# Fitting a minibinder to the strands and helices of SecB

An exposed strand offers a partner backbone hydrogen bonds, but water can satisfy these too. Recognition therefore also depends on side chains that match the surrounding surface. The site on the bacterial preprotein translocase subunit SecB poses this problem with a mixture of strands, helices and loops, bearing both nonpolar and charged groups. The binder has 90 residues. All structures and binding effects here are a prediction model's estimates, presumably reasonable but not measured.

Target: MRHRITPKEYNRILEGLQPIIVSLNSLSAWVDRENAFEMDTTLSAECKDATFVQGGENVVVIASYRCRVRKGRKVILKIDATYRVEFSSEEPFSDEFFDTYKESSLQLLLWPFFRELVYDITSKMYIPPLVLPFQIVYQPPKE

Starting binder: QEKEIEVEIDDEDLENLKYLYGVFNFKEQEIKGDTITFKGKGYFFASDDDDDEDYDFVELDVTITAKNYSQAEAQELLPKTLQEVIEELN

Predicted starting complex, target first:
């Protein structure tokens, strides 16, 4: 997939953007305790969707996250959460900006919150805490 | 037990691009025997011109296979491993 926005245009909007409040908007979690020790499990976690609404300089983003653990085809753990982020923004969001933002800079902001939430919830479930990988940033070598 | 780590990047229709800034988001981690497989996406500003300043924001599929590593060891190696692969593509 390819989005047509230049780094200059992206950064112009980003520089005028300030996160104000990050809040947990919803949370649901469930675990099936029949099998705790597995070598053959699949952990998946992602931001499944994000949307924005802008009124003047006020922007509200809703981002939905899900974590699943599977043993074979059976789901044995579910964590679903949504975050609500309020921003002030000097510039209007374009759809092209947000399509880029939601896969990149938004995840720099929110993924750590979801990572911590998954760790905390699995600790409270009294199972080995799940540790999600960090988002990895690439920068080119300096000149 | 020999430790191995391999990276596969599927940049379909994106060959010969120069990658600038980007991120990798991993959405899946599968443990099967002595092997851990990470699957995710790379999101980059990239260009197909040697001297151009016109960059597009592109998406890559990435798979990393780590054999005979613990989960913690494999996760710690991801940044360096991915840095090297992107530099090779450039």
């Amino acid at each position: 997939m390819r989005h047509r926005i230049t780094p200059k245009e992206y950064n112009r909007i980003l520089e005028g953007l300030q996160p104000i409040i990050v809040s947990l908007n919803s949370l649901s979690a469930w675990v099936d305790r029949e099998n705790a020790f597995e070598m053959d499990t699949t952990l998946s976690a992602e931001c499944k969707d994000a949307t924005f609404v802008q009124g003047g300089e006020n922007v509200v983003v809703i981002a939905s996250y899900r974590c699943r653990v599977r043993k074979g085809r059976k789901v044995i753990l579910k964590i679903d959460a949504t975050y609500r982020v309020e921003f002030s923004s000097e510039e209007p969001f374009s759809d092209e900006f947000f399509d880029t933002y939601k896969e990149s800079s938004l995840q720099l902001l929110l993924w750590p919150f979801f990572r911590e939430l998954v760790y905390d919830i699995t600790s409270k479930m009294y199972i080995p805490p799940l540790v999600l990988p960090f988002q990895i940033v690439y920068q080119p070598p300096k000149e | 037990q020999e430790k191995e780590i391999e990276v596969e990047i599927d940049d379909e229709d994106l060959e010969n691009l120069k990658y600038l800034y980007g991120v990798f988001n991993f959405k899946e981690q599968e443990i099967k025997g002595d092997t851990i497989t990470f699957k995710g996406k790379g999101y980059f500003f990239a260009s197909d011109d040697d001297d151009d300043e016109d960059y597009d924001f592109v998406e890559l599929d990435v798979t990393i296979t780590a054999k005979n590593y613990s989960q913690a060891e494999a996760q710690e190696l991801l940044p360096k491993t991915l840095q090297e692969v992107i530099e090779e593509l450039n």

Each step edits the incumbent, the best design so far, and is compared with it.

## 1. K27W

K27W weakens predicted binding and is dropped. Binder Lys27, in strand 2, pairs its backbone with target Ala45 and forms a salt bridge with target Glu46. Tryptophan keeps the pairing and still touches the glutamate, but has no charge to offer, which probably explains the loss.

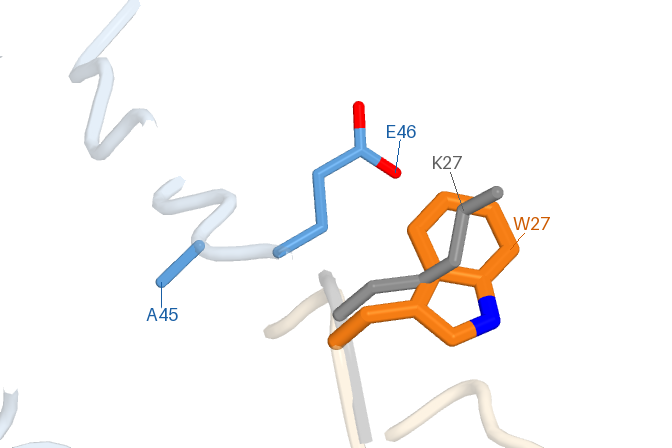
K27W beside target Ala45 and Glu46, with the old side chain gray, the new one orange and target residues blue. Each close-up shows one of several predicted models, with close polar atoms joined by dashes; the description keeps to bonds found in a majority of the models.

## 2. G22D + Q75F

With G22D + Q75F, computed binding goes down sharply, and both edits are discarded. Binder Asp22 retains glycine's backbone pairing with target Tyr138. In the binder's helix, Phe75 still meets target Pro133 but cannot make glutamine's hydrogen bond to the target Val131 backbone. Either edit could be responsible.

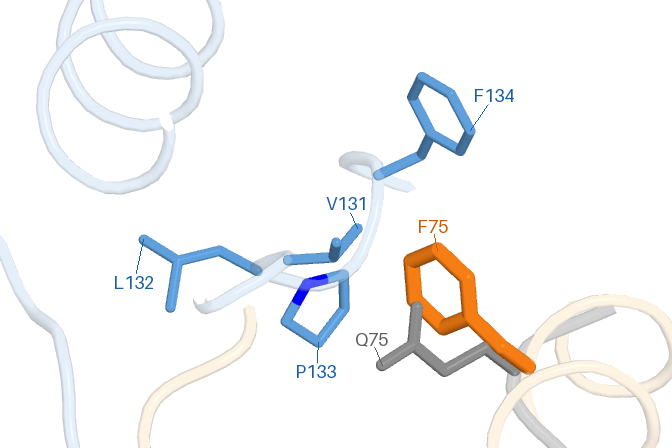
Q75F with target Val131, Leu132, Pro133 and Phe134.

## 3. Y21H + D56L

Y21H + D56L leaves predicted binding about level, so the incumbent stays. In binder strand 2, His21 keeps tyrosine's contact with target Pro140 but loses target Gln139. In strand 4, Leu56 replaces a salt bridge to target Arg2 with simple packing. Neither lost interaction appears essential.

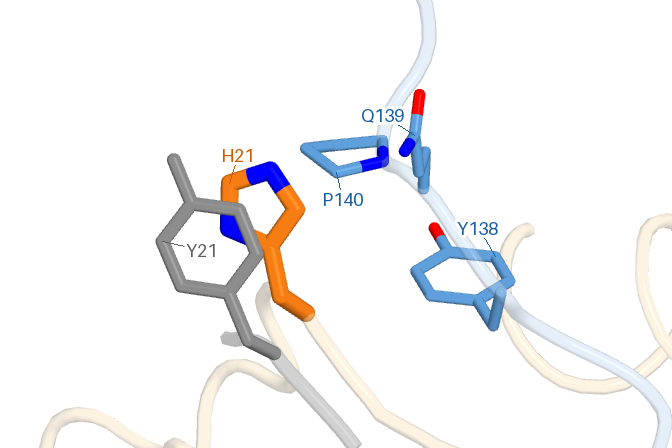
Y21H near target Tyr138, Gln139 and Pro140.

## 4. Q71M + P79L + L82F

Q71M + P79L + L82F makes little difference to computed binding and is set aside. Along the binder's helix, Met71 loses a faint contact with target Val131, and Leu79 rests against target Ile136 as proline does. Phe82 only grazes that isoleucine, where leucine packs against it. Extra bulk brings no evident gain.

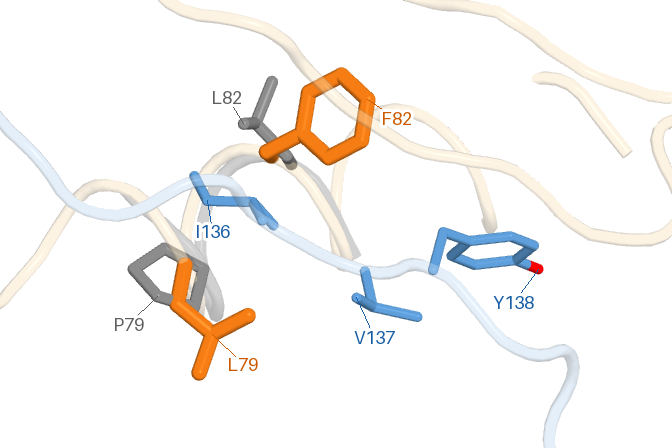
P79L and L82F near target Ile136, Val137 and Tyr138.

## 5. L17Y + Y21S + F45W

Predicted binding is stronger with L17Y + Y21S + F45W, which becomes the incumbent. In binder strand 3, Trp45 keeps phenylalanine's contacts with target Ile5, Thr6, Pro7 and Tyr10 and also reaches target Thr100. Binder Ser21 gives up tyrosine's packing against target Gln139 and Pro140, while the loop residue Tyr17 has no steady partner. The broader ring at 45 is a plausible cause, though it is not tested alone.

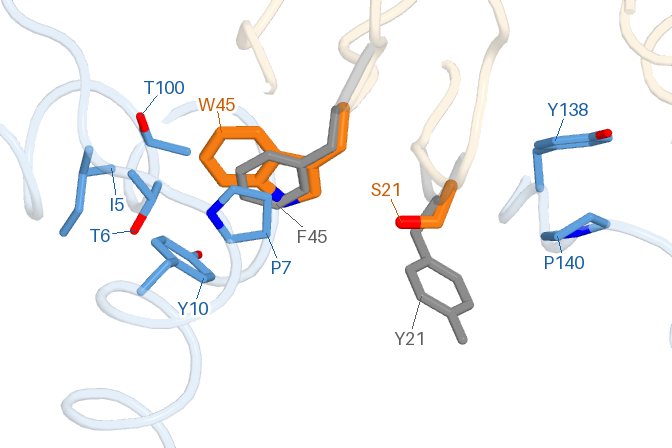
F45W and Y21S with target Ile5, Thr6, Pro7, Tyr10, Thr100, Tyr138 and Pro140.

## 6. K27R + Y43F + I86L

Computed binding holds roughly steady with K27R + Y43F + I86L, and none is kept. Binder Arg27 preserves the salt bridge to target Glu46 and adds another to target Glu103, while binder Phe43 loses tyrosine's hydrogen bond to that same Glu103. These changes may offset each other. Binder Leu86, like isoleucine, lies against target Tyr138.

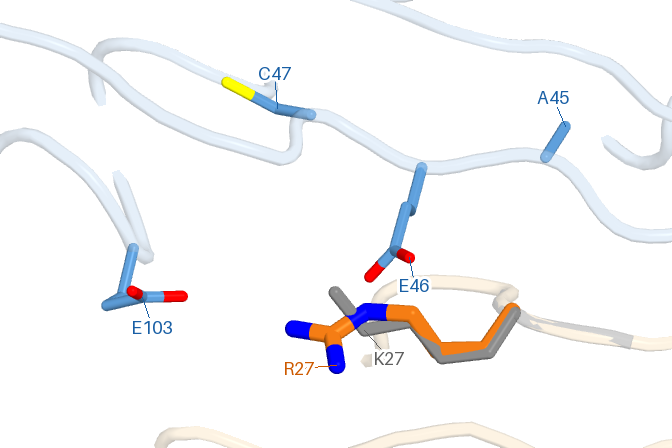
K27R with target Ala45, Glu46, Cys47 and Glu103.

## 7. E30K + Q83H

E30K + Q83H raises computed binding, and both edits carry forward. In the binder's helix, His83 keeps glutamine's contact with target Tyr138 and adds a hydrogen bond to the target Val137 backbone. Binder position 30 only brushes target Thr41 and Thr42 with either charge. The new bond may help, but the charge reversal cannot be ruled out.

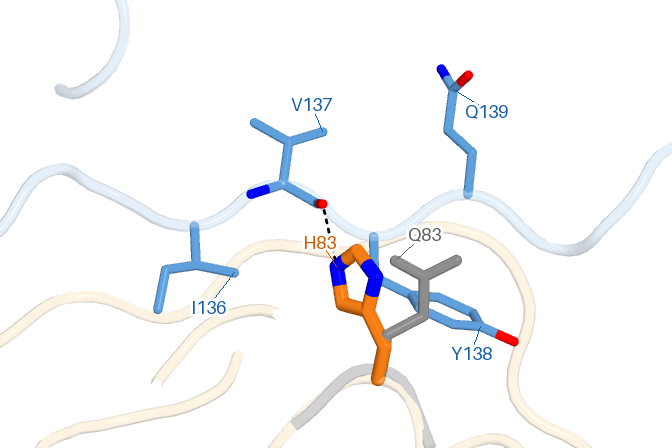
Q83H beside target Ile136, Val137, Tyr138 and Gln139.

## 8. F24I

Predicted binding is weaker with F24I, which is rejected. Binder Ile24 retains both backbone pairing and packing with target Ile136, but nearby binder Phe26 loses target Trp111 and touches Ile136 instead. The aromatic ring at 24 may help position its neighbours on the strand.

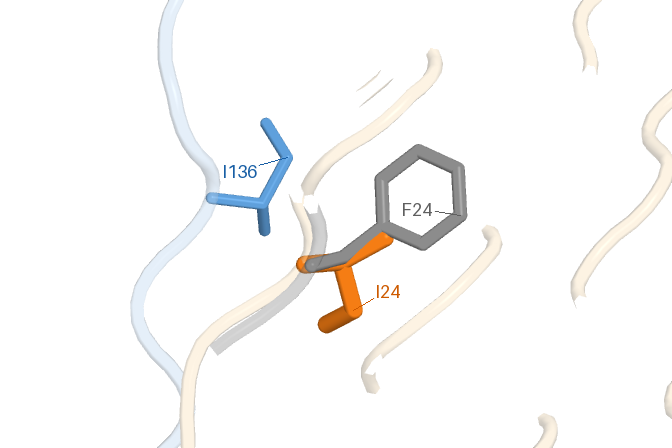
F24I next to target Ile136.

## 9. T81I

T81I lowers computed binding, and threonine stays. Neither side chain at this position in the binder's helix makes steady contact with the target. Binder Phe26 again leaves target Trp111, but direct contacts do not explain the result.

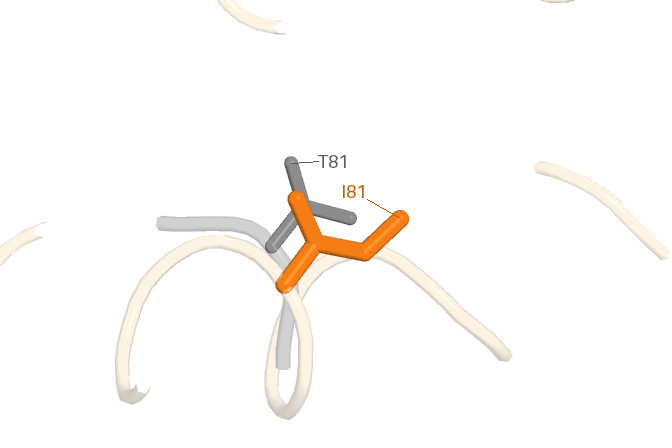
T81I, with no target residue close enough to be drawn.

## 10. G22A + F24Q + K27E

G22A + F24Q + K27E makes predicted binding much weaker and is discarded. All three binder positions keep their backbone pairing. However, Gln24 loses the packing against target Ile136, and Glu27 puts a negative charge beside target Glu46 in place of the salt bridge. Ala22 adds a methyl group opposite target Tyr138. The blame cannot be divided, but intact strand pairing is evidently not enough.

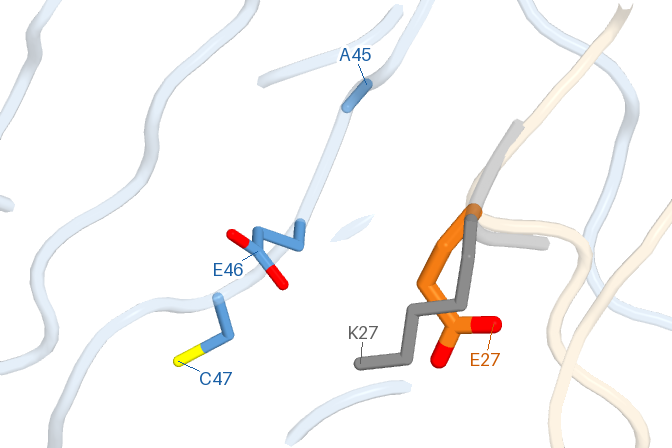
K27E beside target Ala45, Glu46 and Cys47.

## 11. G40Y

Computed binding goes up with G40Y, giving a new incumbent. Binder Gly40, in strand 3, has no steady target contact, whereas tyrosine reaches across to hydrogen-bond with the target Phe134 backbone. Binder Val23 also gains target Leu108, although binder Phe24 no longer packs against target Ile136. The gain belongs to this edit, probably through a long side chain delivering a polar tip to the target's loop.

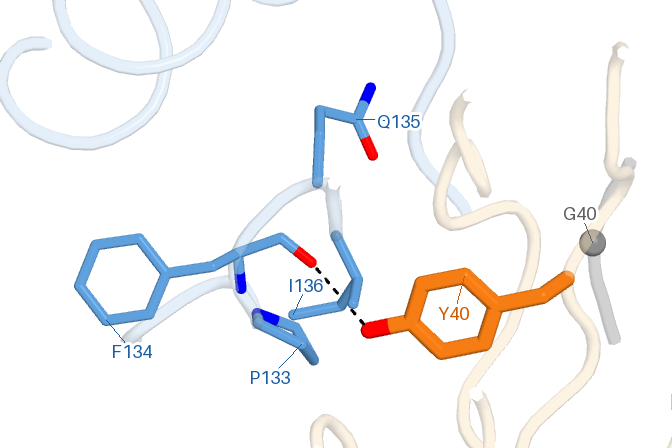
G40Y with target Pro133, Phe134, Gln135 and Ile136.

## 12. F57Y + I86V

F57Y + I86V scarcely moves predicted binding and is not adopted. In binder strand 4, Tyr57 keeps phenylalanine's packing with target Arg4 and Thr100 but loses a backbone hydrogen bond to that arginine. The smaller binder Val86 still reaches target Tyr138.

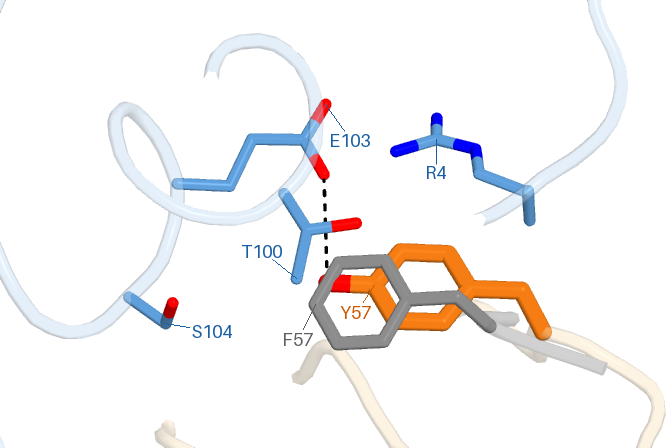
F57Y among target Arg4, Thr100, Glu103 and Ser104.

## 13. F57Y

On its own, F57Y gives about the same computed binding, so phenylalanine remains. The binder's new hydroxyl bonds to target Glu103, but binder Tyr43 loses its own bond to that glutamate, and the backbone bond to target Arg4 again disappears. Hydrogen bonds seem to be traded with no net benefit.

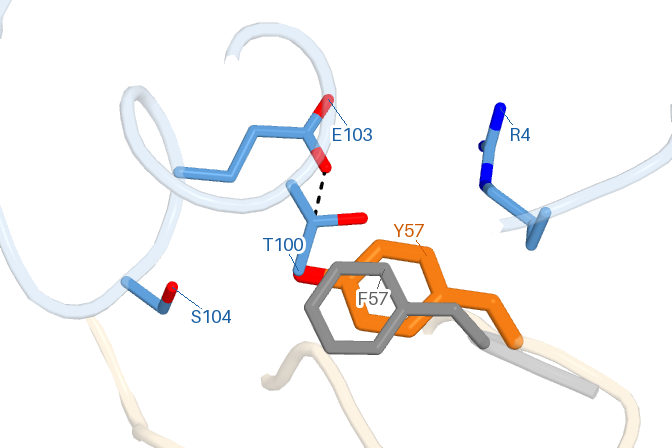
F57Y with target Arg4, Thr100, Glu103 and Ser104.

## 14. D56A + I86V

Predicted binding is essentially unchanged by D56A + I86V, and the incumbent stands. By now binder Asp56 has no steady target partner, so alanine, which just skims target Arg2, sacrifices little. Binder Val86 maintains the contact with target Tyr138.

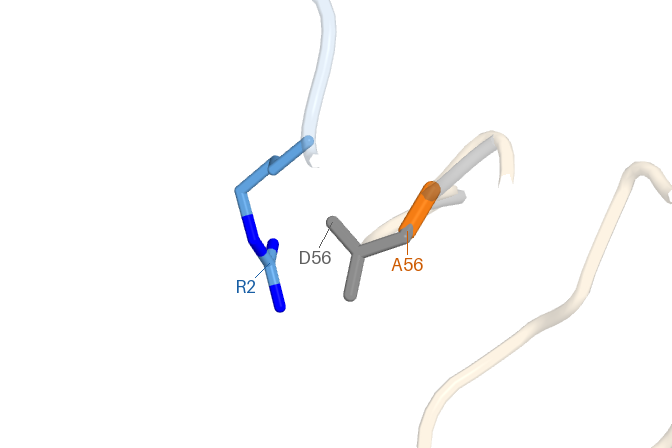
D56A near target Arg2.

## 15. I86V

I86V alone leaves computed binding much as it is and is not retained. Valine, shorter by a carbon, still sits against target Tyr138. This binder position seems to accept branched aliphatic side chains of slightly different sizes.

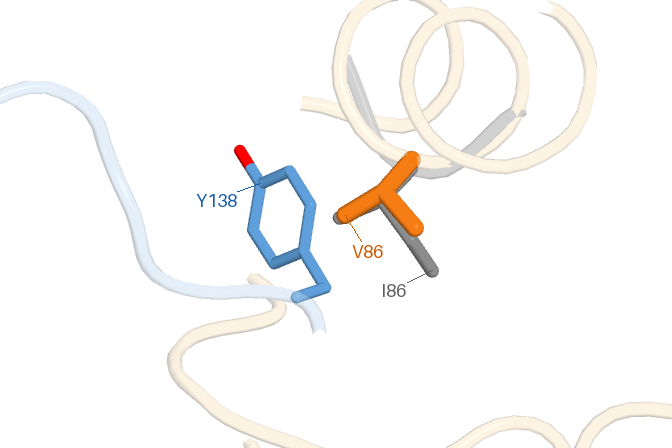
I86V against target Tyr138.

## 16. D49N + D54E + I86V

With D49N + D54E + I86V, predicted binding again stays about level, and the incumbent is kept. Binder loop positions 49 and 54 lack steady target contacts before and after, so removing one charge and extending another probably matters little. Binder Val86 meets target Tyr138 as before.

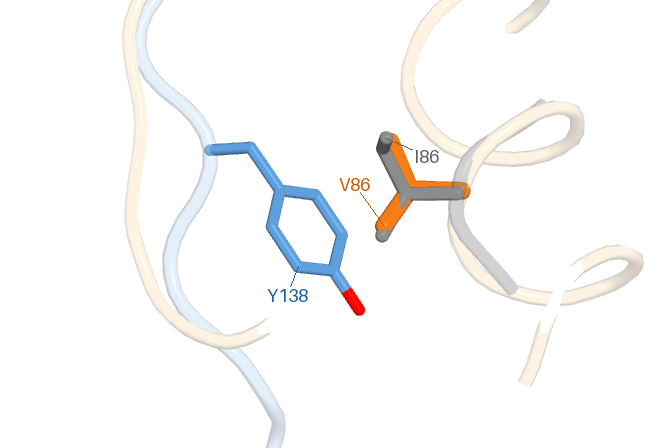
I86V beside target Tyr138.

## What this target wants from a binder

The best design comes from step 11 and carries L17Y + Y21S + E30K + G40Y + F45W + Q83H. Its predicted binding is much stronger than that of the starting binder, and its interface is modelled with confidence.

Final binder: QEKEIEVEIDDEDLENYKYLSGVFNFKEQKIKGDTITFKYKGYFWASDDDDDEDYDFVELDVTITAKNYSQAEAQELLPKTLHEVIEELN

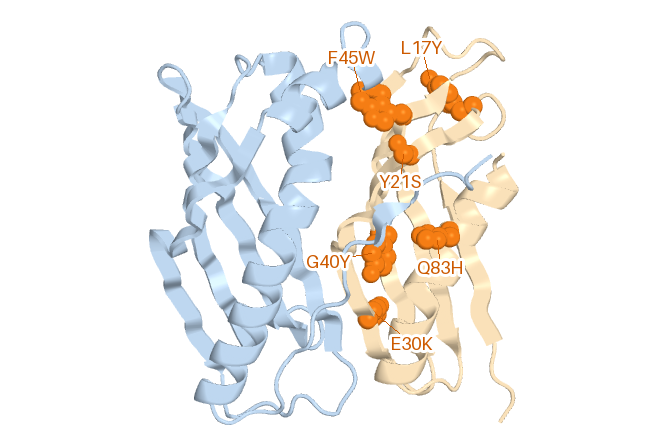
The final complex, with the target pale blue, the binder pale orange and side chains that differ from the start shown as orange spheres.

The predictions favor a binder strand that pairs with two target segments: positions 22 and 24 with target Tyr138 and Ile136, and positions 27, 29 and 31 with target Ala45, Leu43 and Thr41. On that strand they favor phenylalanine at 24 and a positive charge at 27, facing target Glu46. Glycine is the cautious choice at 22, since both replacements belong to combinations with large predicted losses.

Around the strand, the favored design bonds to the target's backbone through Tyr40 and His83 and spreads Trp45 across the patch around target Pro7 and Tyr10. Of these, only Tyr40 is shown to help on its own. Binder Phe26 meets target Trp111 and Pro133, and a branched aliphatic residue at 86 suffices against target Tyr138.

The predictions argue against removing or reversing the charge at binder position 27, giving up the ring at 24, and placing isoleucine at 81, even though that position makes no steady contact with the target.